The first thing to notice on this target, a DUF2505 domain-containing protein from Myxococcia, is a phenylalanine on a helix with an arginine right beside it: a flat greasy patch next to a positive charge. Around it lies a mostly hydrophobic site, with a tryptophan on a nearby strand. The binder is a 67-residue minibinder that meets the site with its strands and one helix. All the structures and binding effects here are computed by a prediction model; none has been measured in a lab.

Target: MKIEANARMPYPRSLVFSTYRDRLPKLVPFLPNIKGIEVLSRQDEPELGQTRLVNRWHAKGDIPKVAQKILKPEMLAWDDHASWDERAWTVDWRIETKMFTESVRCHGHNVYLEDGEGTLLQIRGELEVNLAGIPGVPRFLAGSIAPAVERFIVALLTPNLTSVAKGLEAFLRAEGEAEARSGA

Starting binder: MEVELEYSEDDEYYTLKFTFKNDDGEIIETLIFKAKKDDDNLFGFYIIMYILYLAAAFVPVKKFKFR

Backbone model:
Amino acid sequence: MKIEANARMPYPRSLVFSTYRDRLPKLVPFLPNIKGIEVLSRQDEPELGQTRLVNRWHAKGDIPKVAQKILKPEMLAWDDHASWDERAWTVDWRIETKMFTESVRCHGHNVYLEDGEGTLLQIRGELEVNLAGIPGVPRFLAGSIAPAVERFIVALLTPNLTSVAKGLEAFLRAEGEAEARSGA
Amino acid sequence: MEVELEYSEDDEYYTLKFTFKNDDGEIIETLIFKAKKDDDNLFGFYIIMYILYLAAAFVPVKKFKFR
Repeated sequence: MKIEANARMPYPRSLVFSTYRDRLPKLVPFLPNIKGIEVLSRQDEPELGQTRLVNRWHAKGDIPKVAQKILKPEMLAWDDHASWDERAWTVDWRIETKMFTESVRCHGHNVYLEDGEGTLLQIRGELEVNLAGIPGVPRFLAGSIAPAVERFIVALLTPNLTSVAKGLEAFLRAEGEAEARSGA
Repeated sequence: MEVELEYSEDDEYYTLKFTFKNDDGEIIETLIFKAKKDDDNLFGFYIIMYILYLAAAFVPVKKFKFR
């Protein structure tokens, strides 16, 4: 199922792009429901303006206690495999969940555009939930419930995909205020 | 469109209720998924719950009715 969202940020494109690419773990205090982000690997090809990153995201376990008896907090994690292209101002991304990896395919392509003195981030992705071939899941149930879960998740995420943009804005604002104090 | 998730359980079942609303707040669709606690389809339920909890990392918890 398609994912489409846009986020506007009142900062230059180069700053927005490099902040997400290079400083993502520093955004965590400004991201609701994220416990931490680890850089697992980074490979630069500076002659091509390209960077391949793998970041592990850890979500907070703020789920009600009754639901947590099924899901442990350490399972609330995923790896973001990202190919950043500085010359195109794009990132190709693919999500690898910690658990049930073959049941979830989520990937996309984001474009960073200049918007006056600010930035327009265009998020374009696809989510596929596949319950077929899972032991104990009837084929008819996999064919009916998985599309409904896809629709639900996309409808849930689409208005909230800007949460990382809000976190970036908060981070850059705090950094600018700190620079103003030290420059005095 | 807005969506709501209600999780509940009793002695026999886990229940997920998916509610889809238009921009006016009117319910346009409701889907109920039940998983019997001693049934083979619990893997399907665990996968769905897992995916939903990963998505919740980007959404205020108050949009989930887990209480």

That phenylalanine is the target's F152, and the arginine is R151. In the starting model, the binder's V3, L5, F18 and F20 cover F152 from the strands, while E29 pairs its charge with R151. The binder's helix, roughly positions 43 to 58, runs along the target's I70, L71, F100 and W78. Each variant below is compared with the baseline, meaning the best design so far.

### A to L at position 57

The binder's A57 sits late in the helix, against the target's W78. The edit puts a much larger greasy side chain there. Target affinity versus the baseline is predicted to be lower, so the baseline stays as it is. The model doesn't settle on a reliable pose, so there are no contacts to explain the drop. Leucine's extra bulk may be hard to fit in this setting.

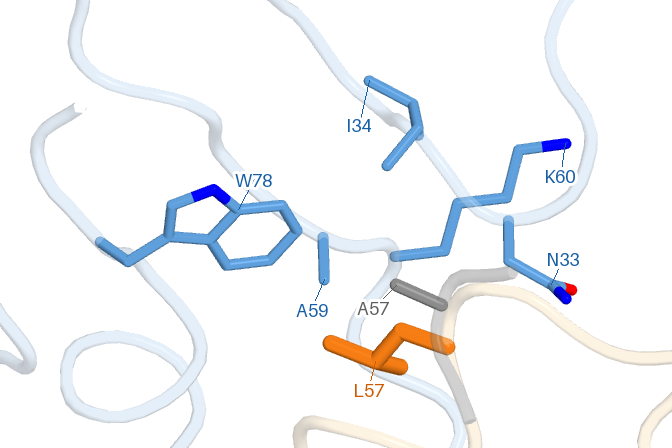
A to L at position 57, with the old side chain gray, the new one orange and target residues including N33, A59 and W78 blue. Dashes in these pictures mark polar contacts in a single prediction; the description keeps to bonds found in a majority of the models.

### A to V at position 55

A55 is also on the helix, where it rests against the target's L157. Valine is greasy too, but bulkier. Modelled in complex with the target, this variant is seemingly a weaker binder, and the edit is dropped. Again the pose is unreliable, so the contacts can't tell us why. Crowding is possible, but unproven.

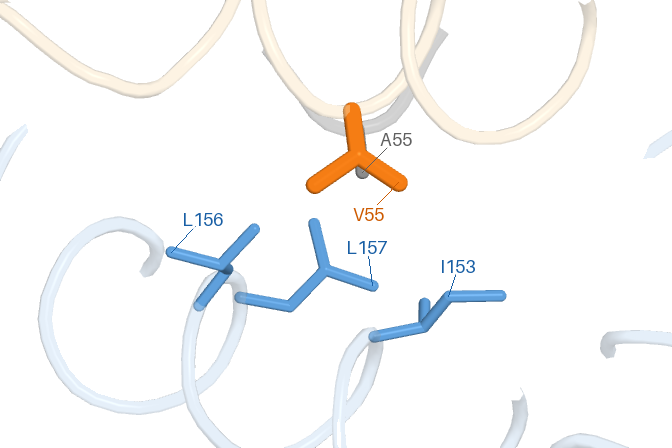
A to V at position 55, near the target's I153, L156 and L157.

### T to I at position 19, A to M at position 56

T19, on a strand, has no lasting contact with the target. A56, on the helix, only grazes the target's N33. The variant is annotated as affinity-enhancing, by prediction, and both edits join the baseline.

I19 now brushes F152, and M56 makes a hydrogen bond to N33 through its own backbone. Elsewhere Y53 gains P64 and K63 gains L156, while Y46 loses F100. Both edits add greasy surface, which probably suits a site like this, but nothing here separates their effects.

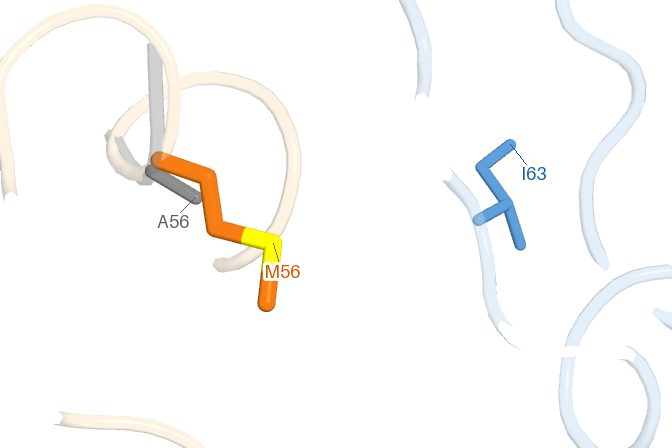
A to M at position 56, near the target's I63.

### M to K at position 49, I to V at position 51

Both residues are on the helix. M49 lightly meets the target's A67 and L71, while I51 sits against V104, V129 and I153. Target affinity versus the baseline is predicted to be much lower, and neither edit is kept. No dependable pose comes out, so there are no new contacts to read. Lysine's charge in greasy surroundings is the likelier problem, since valine is only slightly smaller than isoleucine, but the pair can't be split.

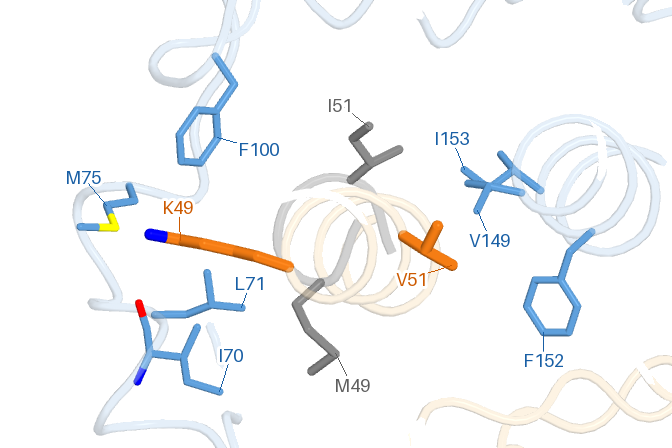
M to K at position 49 and I to V at position 51, laid onto the earlier design's pose, near target residues including I70, L71, F100 and I153.

### E to N at position 29, V to L at position 59

E29 holds a salt bridge with the target's R151. V59, in the loop after the helix, touches L156 and N160 and hydrogen-bonds to N33 through its own backbone. In the modelled complex, this variant is seemingly a weaker binder, so the baseline is unchanged.

N29 has no lasting contact, while L59 keeps everything V59 had. F43, P60 and F64 pick up F100, N160 and F152, but N41 loses its backbone hydrogen bond with G136. Asparagine has no charge to offer R151, which may be part of the cost; the edit at 59 could contribute too.

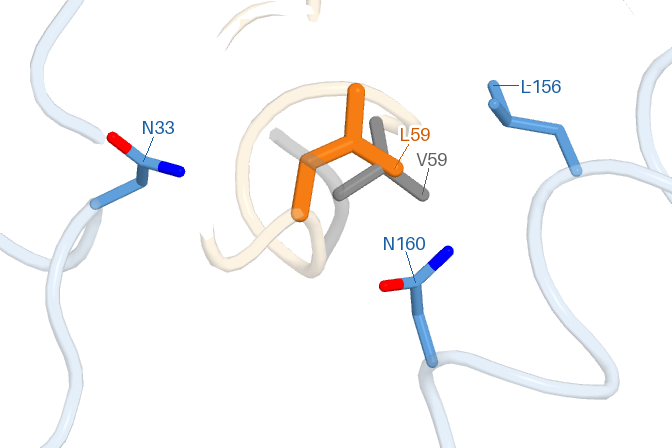
V to L at position 59, near the target's N33, L156 and N160.

### F to E at position 43, Y to W at position 53

F43, at the start of the helix, skims the target's I134 and P135. Y53, further along, lies against I63, P64, A67 and L71. The variant is annotated as affinity-preserving, again by prediction, and the edits aren't carried forward.

E43 rests on I134. W53 gives up A67 but reaches D62 and L76, and its side chain hydrogen-bonds to the backbone of D62. Against that, Y50 loses its hydrogen bond to the backbone of A77, N41 loses G136 and L54 loses W78. Tryptophan keeps the aromatic character at 53, so gains and losses may roughly cancel.

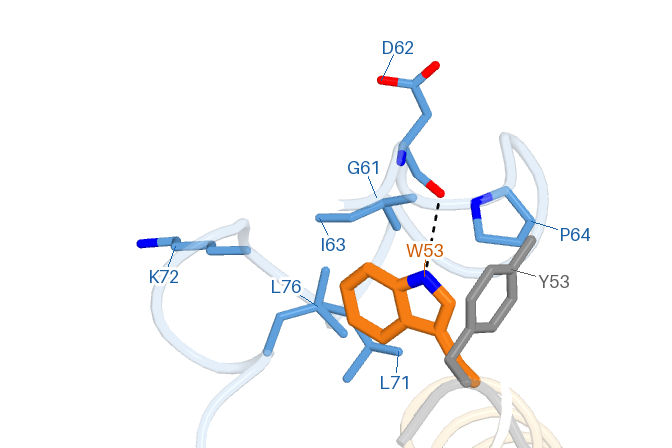
Y to W at position 53, near target residues including D62, I63, P64, L71 and L76.

### E to R at position 9, F to L at position 43

E9, on the first strand, forms a salt bridge with the target's K69. F43 still skims I134 and P135. Target affinity versus the baseline is predicted to be similar, and the baseline stands.

R9 finds no steady partner, as expected for a positive side chain near a lysine. L43 sits on I134. Y14 gains V66, while Y53 loses A67, F66 loses V66 and N41 loses G136. The model seems able to do without the K69 salt bridge, unless the edit at 43 is making up for it.

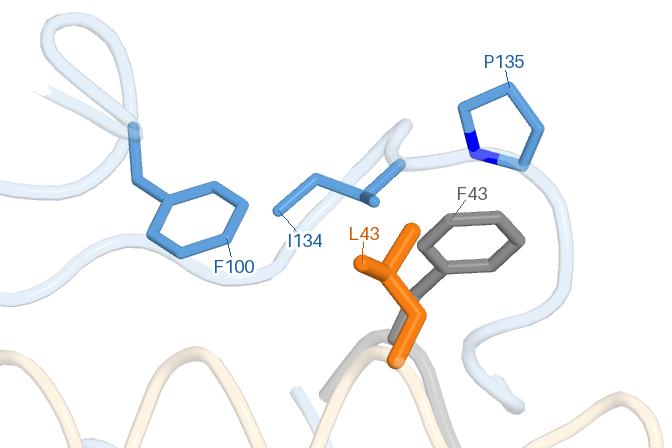
F to L at position 43, near the target's F100, I134 and P135.

### F to L at position 18, F to R at position 45

F18, on the second strand, covers the target's V149 and F152. F45, on the helix, sits against I70. Modelled with the target, this variant is seemingly a stronger binder, and both edits enter the baseline.

The whole pose shifts. L18 keeps F152 but not V149, and R45 has no lasting contact. Y50 now meets S103 and hydrogen-bonds to its backbone through its side chain, and F43 reaches G136. In exchange, Y46 loses I70, I47 loses F100 and N41 loses G136. Leucine is smaller than phenylalanine, which may let the binder resettle, but the two edits can't be credited separately.

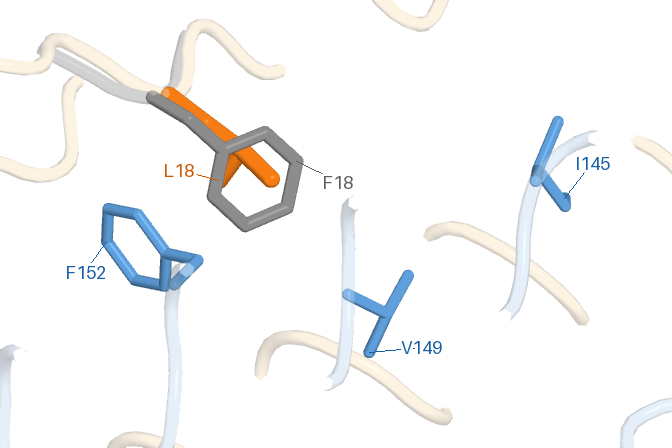
F to L at position 18, near the target's I145, V149 and F152.

### F to K at position 20, F to Y at position 64

F20, on the second strand, covers the target's R151 and F152. F64, in the loop before the last strand, has no lasting contact. The variant is annotated as strongly affinity-lowering, by prediction, and is set aside.

K20 still touches F152 but not R151, and Y64 remains without a partner. E29 and L31 move onto F152 while L5 comes off it. The likely trouble is a positive charge placed near R151, in a spot that had held a greasy ring.

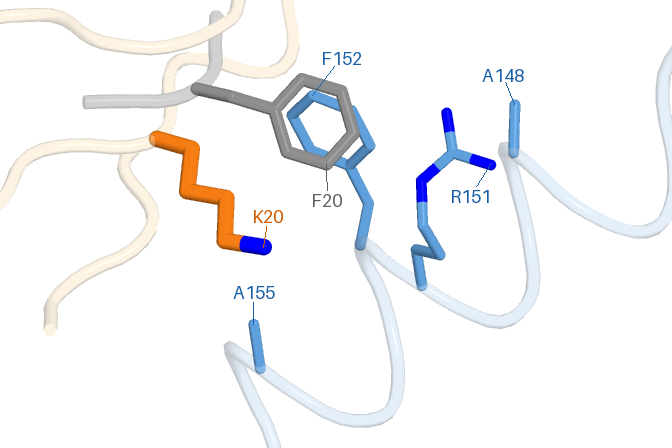
F to K at position 20, near the target's A148, R151, F152 and A155.

### A to L at position 57, on the newer baseline

This is the first variant's edit again, on a baseline that now carries the edits at 18, 19, 45 and 56. Here A57 lightly meets the target's L76 and W78. Target affinity versus the baseline is predicted to be higher, and L57 is kept.

L57 fills in against L76, A77, W78 and T97, and L52 gains L71. The larger greasy side chain probably covers surface that alanine leaves open. The same edit fares differently in the two settings, so a residue's value depends on the pose around it.

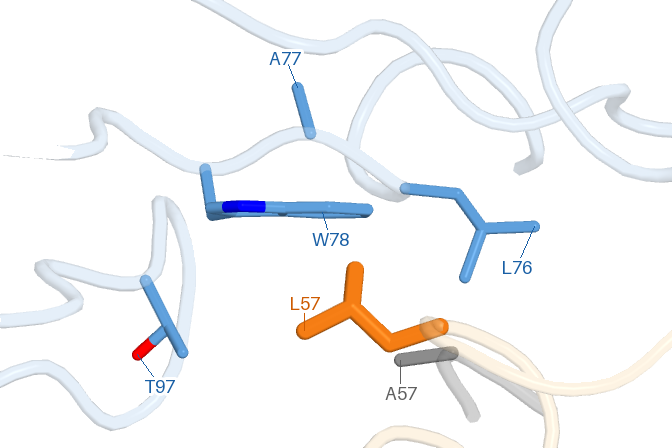
A to L at position 57, near the target's L76, A77, W78 and T97.

### L to N at position 57

The edit replaces L57, which touches L76, A77, W78 and T97, with a polar residue of similar size. In the modelled complex, this variant is seemingly a weaker binder, so leucine stays.

N57 keeps L76 and W78, and its side chain hydrogen-bonds to the backbone of A77. M56 gains L76, but I47 loses I145 and L52 loses L71. One new hydrogen bond apparently doesn't repay putting a polar group in a greasy spot.

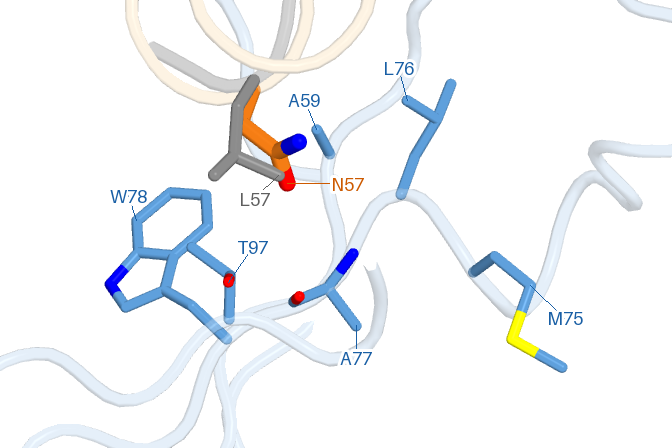
L to N at position 57, near target residues including A59, L76, A77, W78 and T97.

### A to G at position 55

In the current pose, A55 only grazes the target's I153 and L156. Glycine removes its small side chain. The variant is annotated as affinity-lowering, by prediction, and alanine stays.

G55 grazes the same residues. I47 loses I145, while K37 moves away from the like charge of K69, which ought to help if anything. The contacts don't clearly account for the drop.

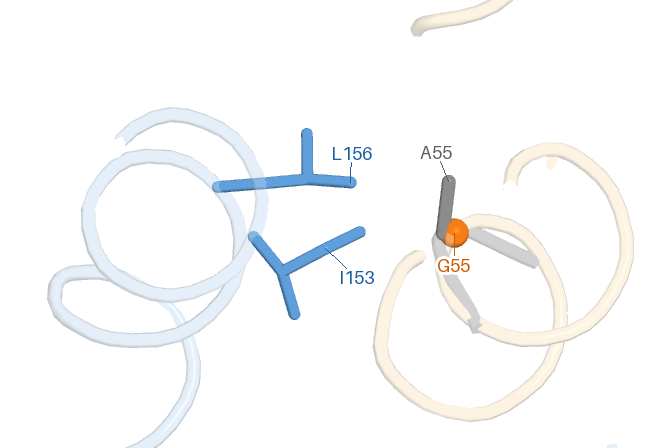
A to G at position 55, near the target's I153 and L156.

### F to A at position 20, P to N at position 60

F20 again covers R151 and F152, and P60, in the loop after the helix, rests on the target's N33. Target affinity versus the baseline is predicted to be lower, and neither edit is kept.

A20 holds only F152, and N60 hydrogen-bonds to N33 through its own backbone. M1 gains L156 and P159, but V3 loses A155, L5 loses F152 and Y7 loses A67. Alanine is probably too small to replace the ring, though the edit at 60 may also matter.

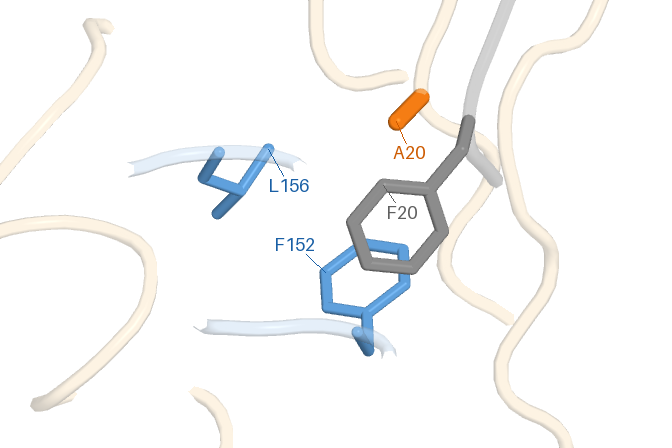
F to A at position 20, with the old binder laid onto the new pose, near the target's F152 and L156.

### V to R at position 3

V3, on the first strand, nestles against the target's F152, A155 and L156. Arginine is longer and charged. Modelled with the target, this variant is seemingly a much weaker binder, so valine stays.

R3 touches the very same residues, so the contact partners alone don't explain the loss. A positive charge on a greasy patch is the likely reason.

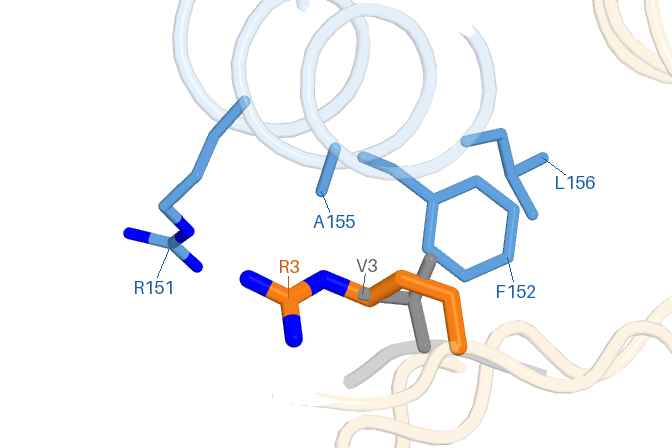
V to R at position 3, near the target's R151, F152, A155 and L156.

### L to K at position 54, R to K at position 67

L54, on the helix, sits against the target's V104 and I153. R67, at the binder's end, just reaches V66. The variant is annotated as strongly affinity-lowering, by prediction, and is dropped.

No trustworthy pose emerges. The edit at 67 keeps the positive charge, so the lysine at 54, among greasy residues, is the likelier cause, though nothing isolates it.

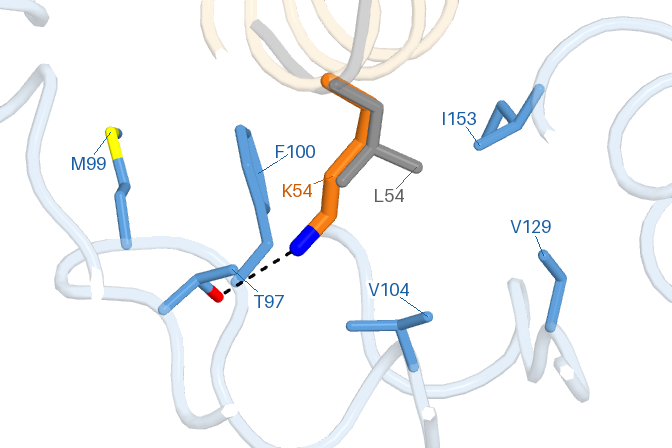
L to K at position 54, near target residues including T97, F100, V104, V129 and I153.

### M to A at position 56, L to A at position 57

M56 covers the target's I63 and L71, and L57 covers L76, A77, W78 and T97. Target affinity versus the baseline is predicted to be much lower, so both larger residues stay.

A56 moves to L76, and A57 keeps only W78. V61 gains I63, while L52 loses L71. Both edits shrink greasy side chains, and the lost coverage likely hurts.

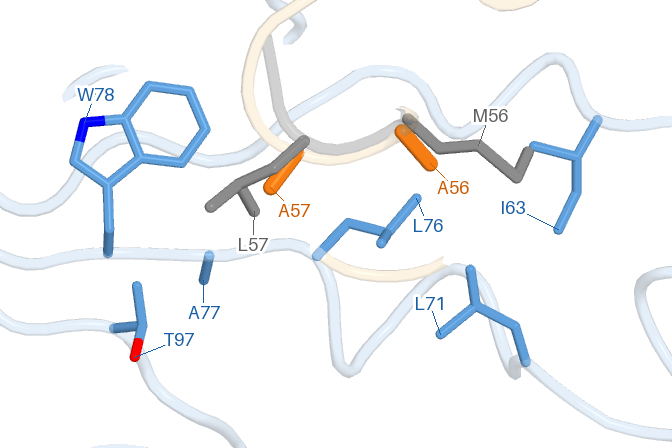
M to A at position 56 and L to A at position 57, near target residues including I63, L71, L76 and W78.

### V to L at position 59

V59 now rests on the target's L156. This edit appeared earlier alongside one at 29; here it stands alone. In the modelled complex, it is seemingly a weaker binder, and valine stays.

L59 still meets L156, but V61 loses P64 and F64 loses L156. The larger side chain may be crowding its neighbors in the loop.

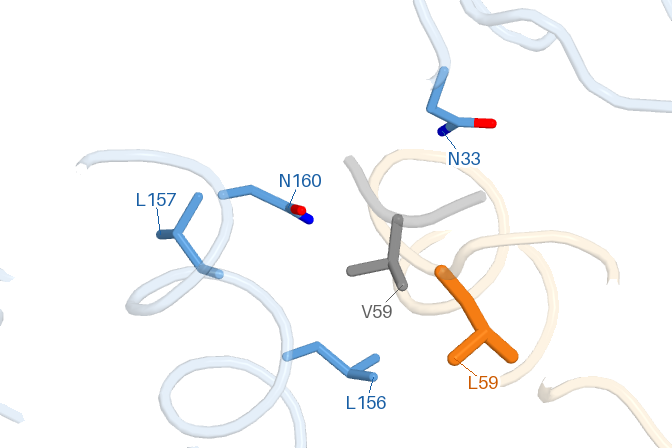
V to L at position 59, near the target's N33, L156, L157 and N160.

### E to D at position 29, F to S at position 43

E29 still pairs with R151, and F43 now sits on the target's G136, V137, P138 and L141. The variant is annotated as affinity-preserving, by prediction, so the baseline is unchanged.

D29 keeps the salt bridge, as its matching charge allows. S43 holds G136 and V137 only, while M1 gains R151, I47 gains L131 and K63 hydrogen-bonds to N160. Those gains may offset what the smaller serine gives up.

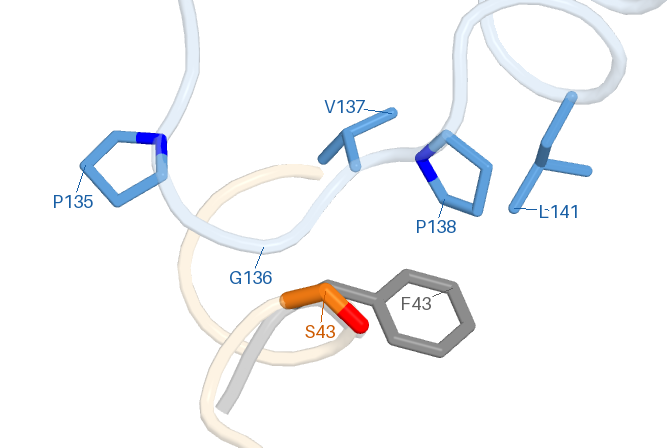
F to S at position 43, near the target's P135, G136, V137, P138 and L141.

### The best design

The overall best is the starting binder with F18L, T19I, F45R, A56M and A57L, and it is predicted to bind far better than the start.

Final binder: MEVELEYSEDDEYYTLKLIFKNDDGEIIETLIFKAKKDDDNLFGRYIIMYILYLAMLFVPVKKFKFR

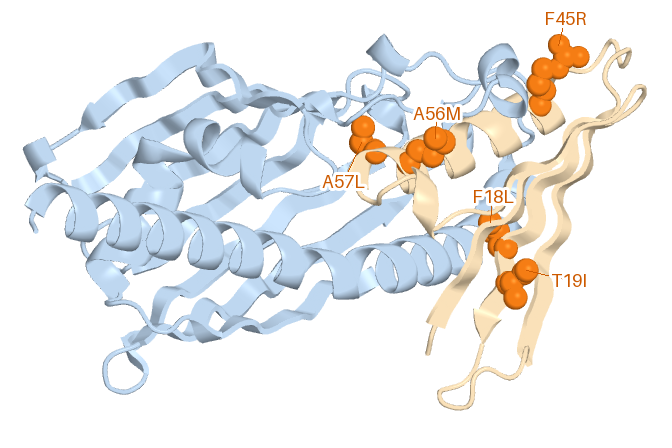
The whole final complex, with the target pale blue, the binder pale orange and the side chains that differ from the start as orange spheres.

### What this target wants from a binder

The predictions favor a greasy strand face over F152 and L156. V3 is the clearest case, since arginine there costs a lot on its own. At 20 a large aromatic looks best: lysine and alanine both do worse, though each comes with a second edit.

On the helix, the predictions favor L57 against L76, A77, W78 and T97, once the pose has shifted. M56 probably helps beside it. Keep alanine at 55, as both valine and glycine lower the predictions, and valine at 59, where leucine alone does worse. Leave 49, 51 and 54 greasy; the lysine variants there fare badly, though always in pairs.

For charge, keep an acid at 29 facing R151. Aspartate seems to serve as well as glutamate, while asparagine's cost is blurred by its partner edit. The salt bridge from E9 to K69 looks dispensable, and position 43 looks tolerant, though both are judged only from paired edits. Above all, avoid positive charge in the greasy patch around F152, and retest a rejected edit when the pose changes.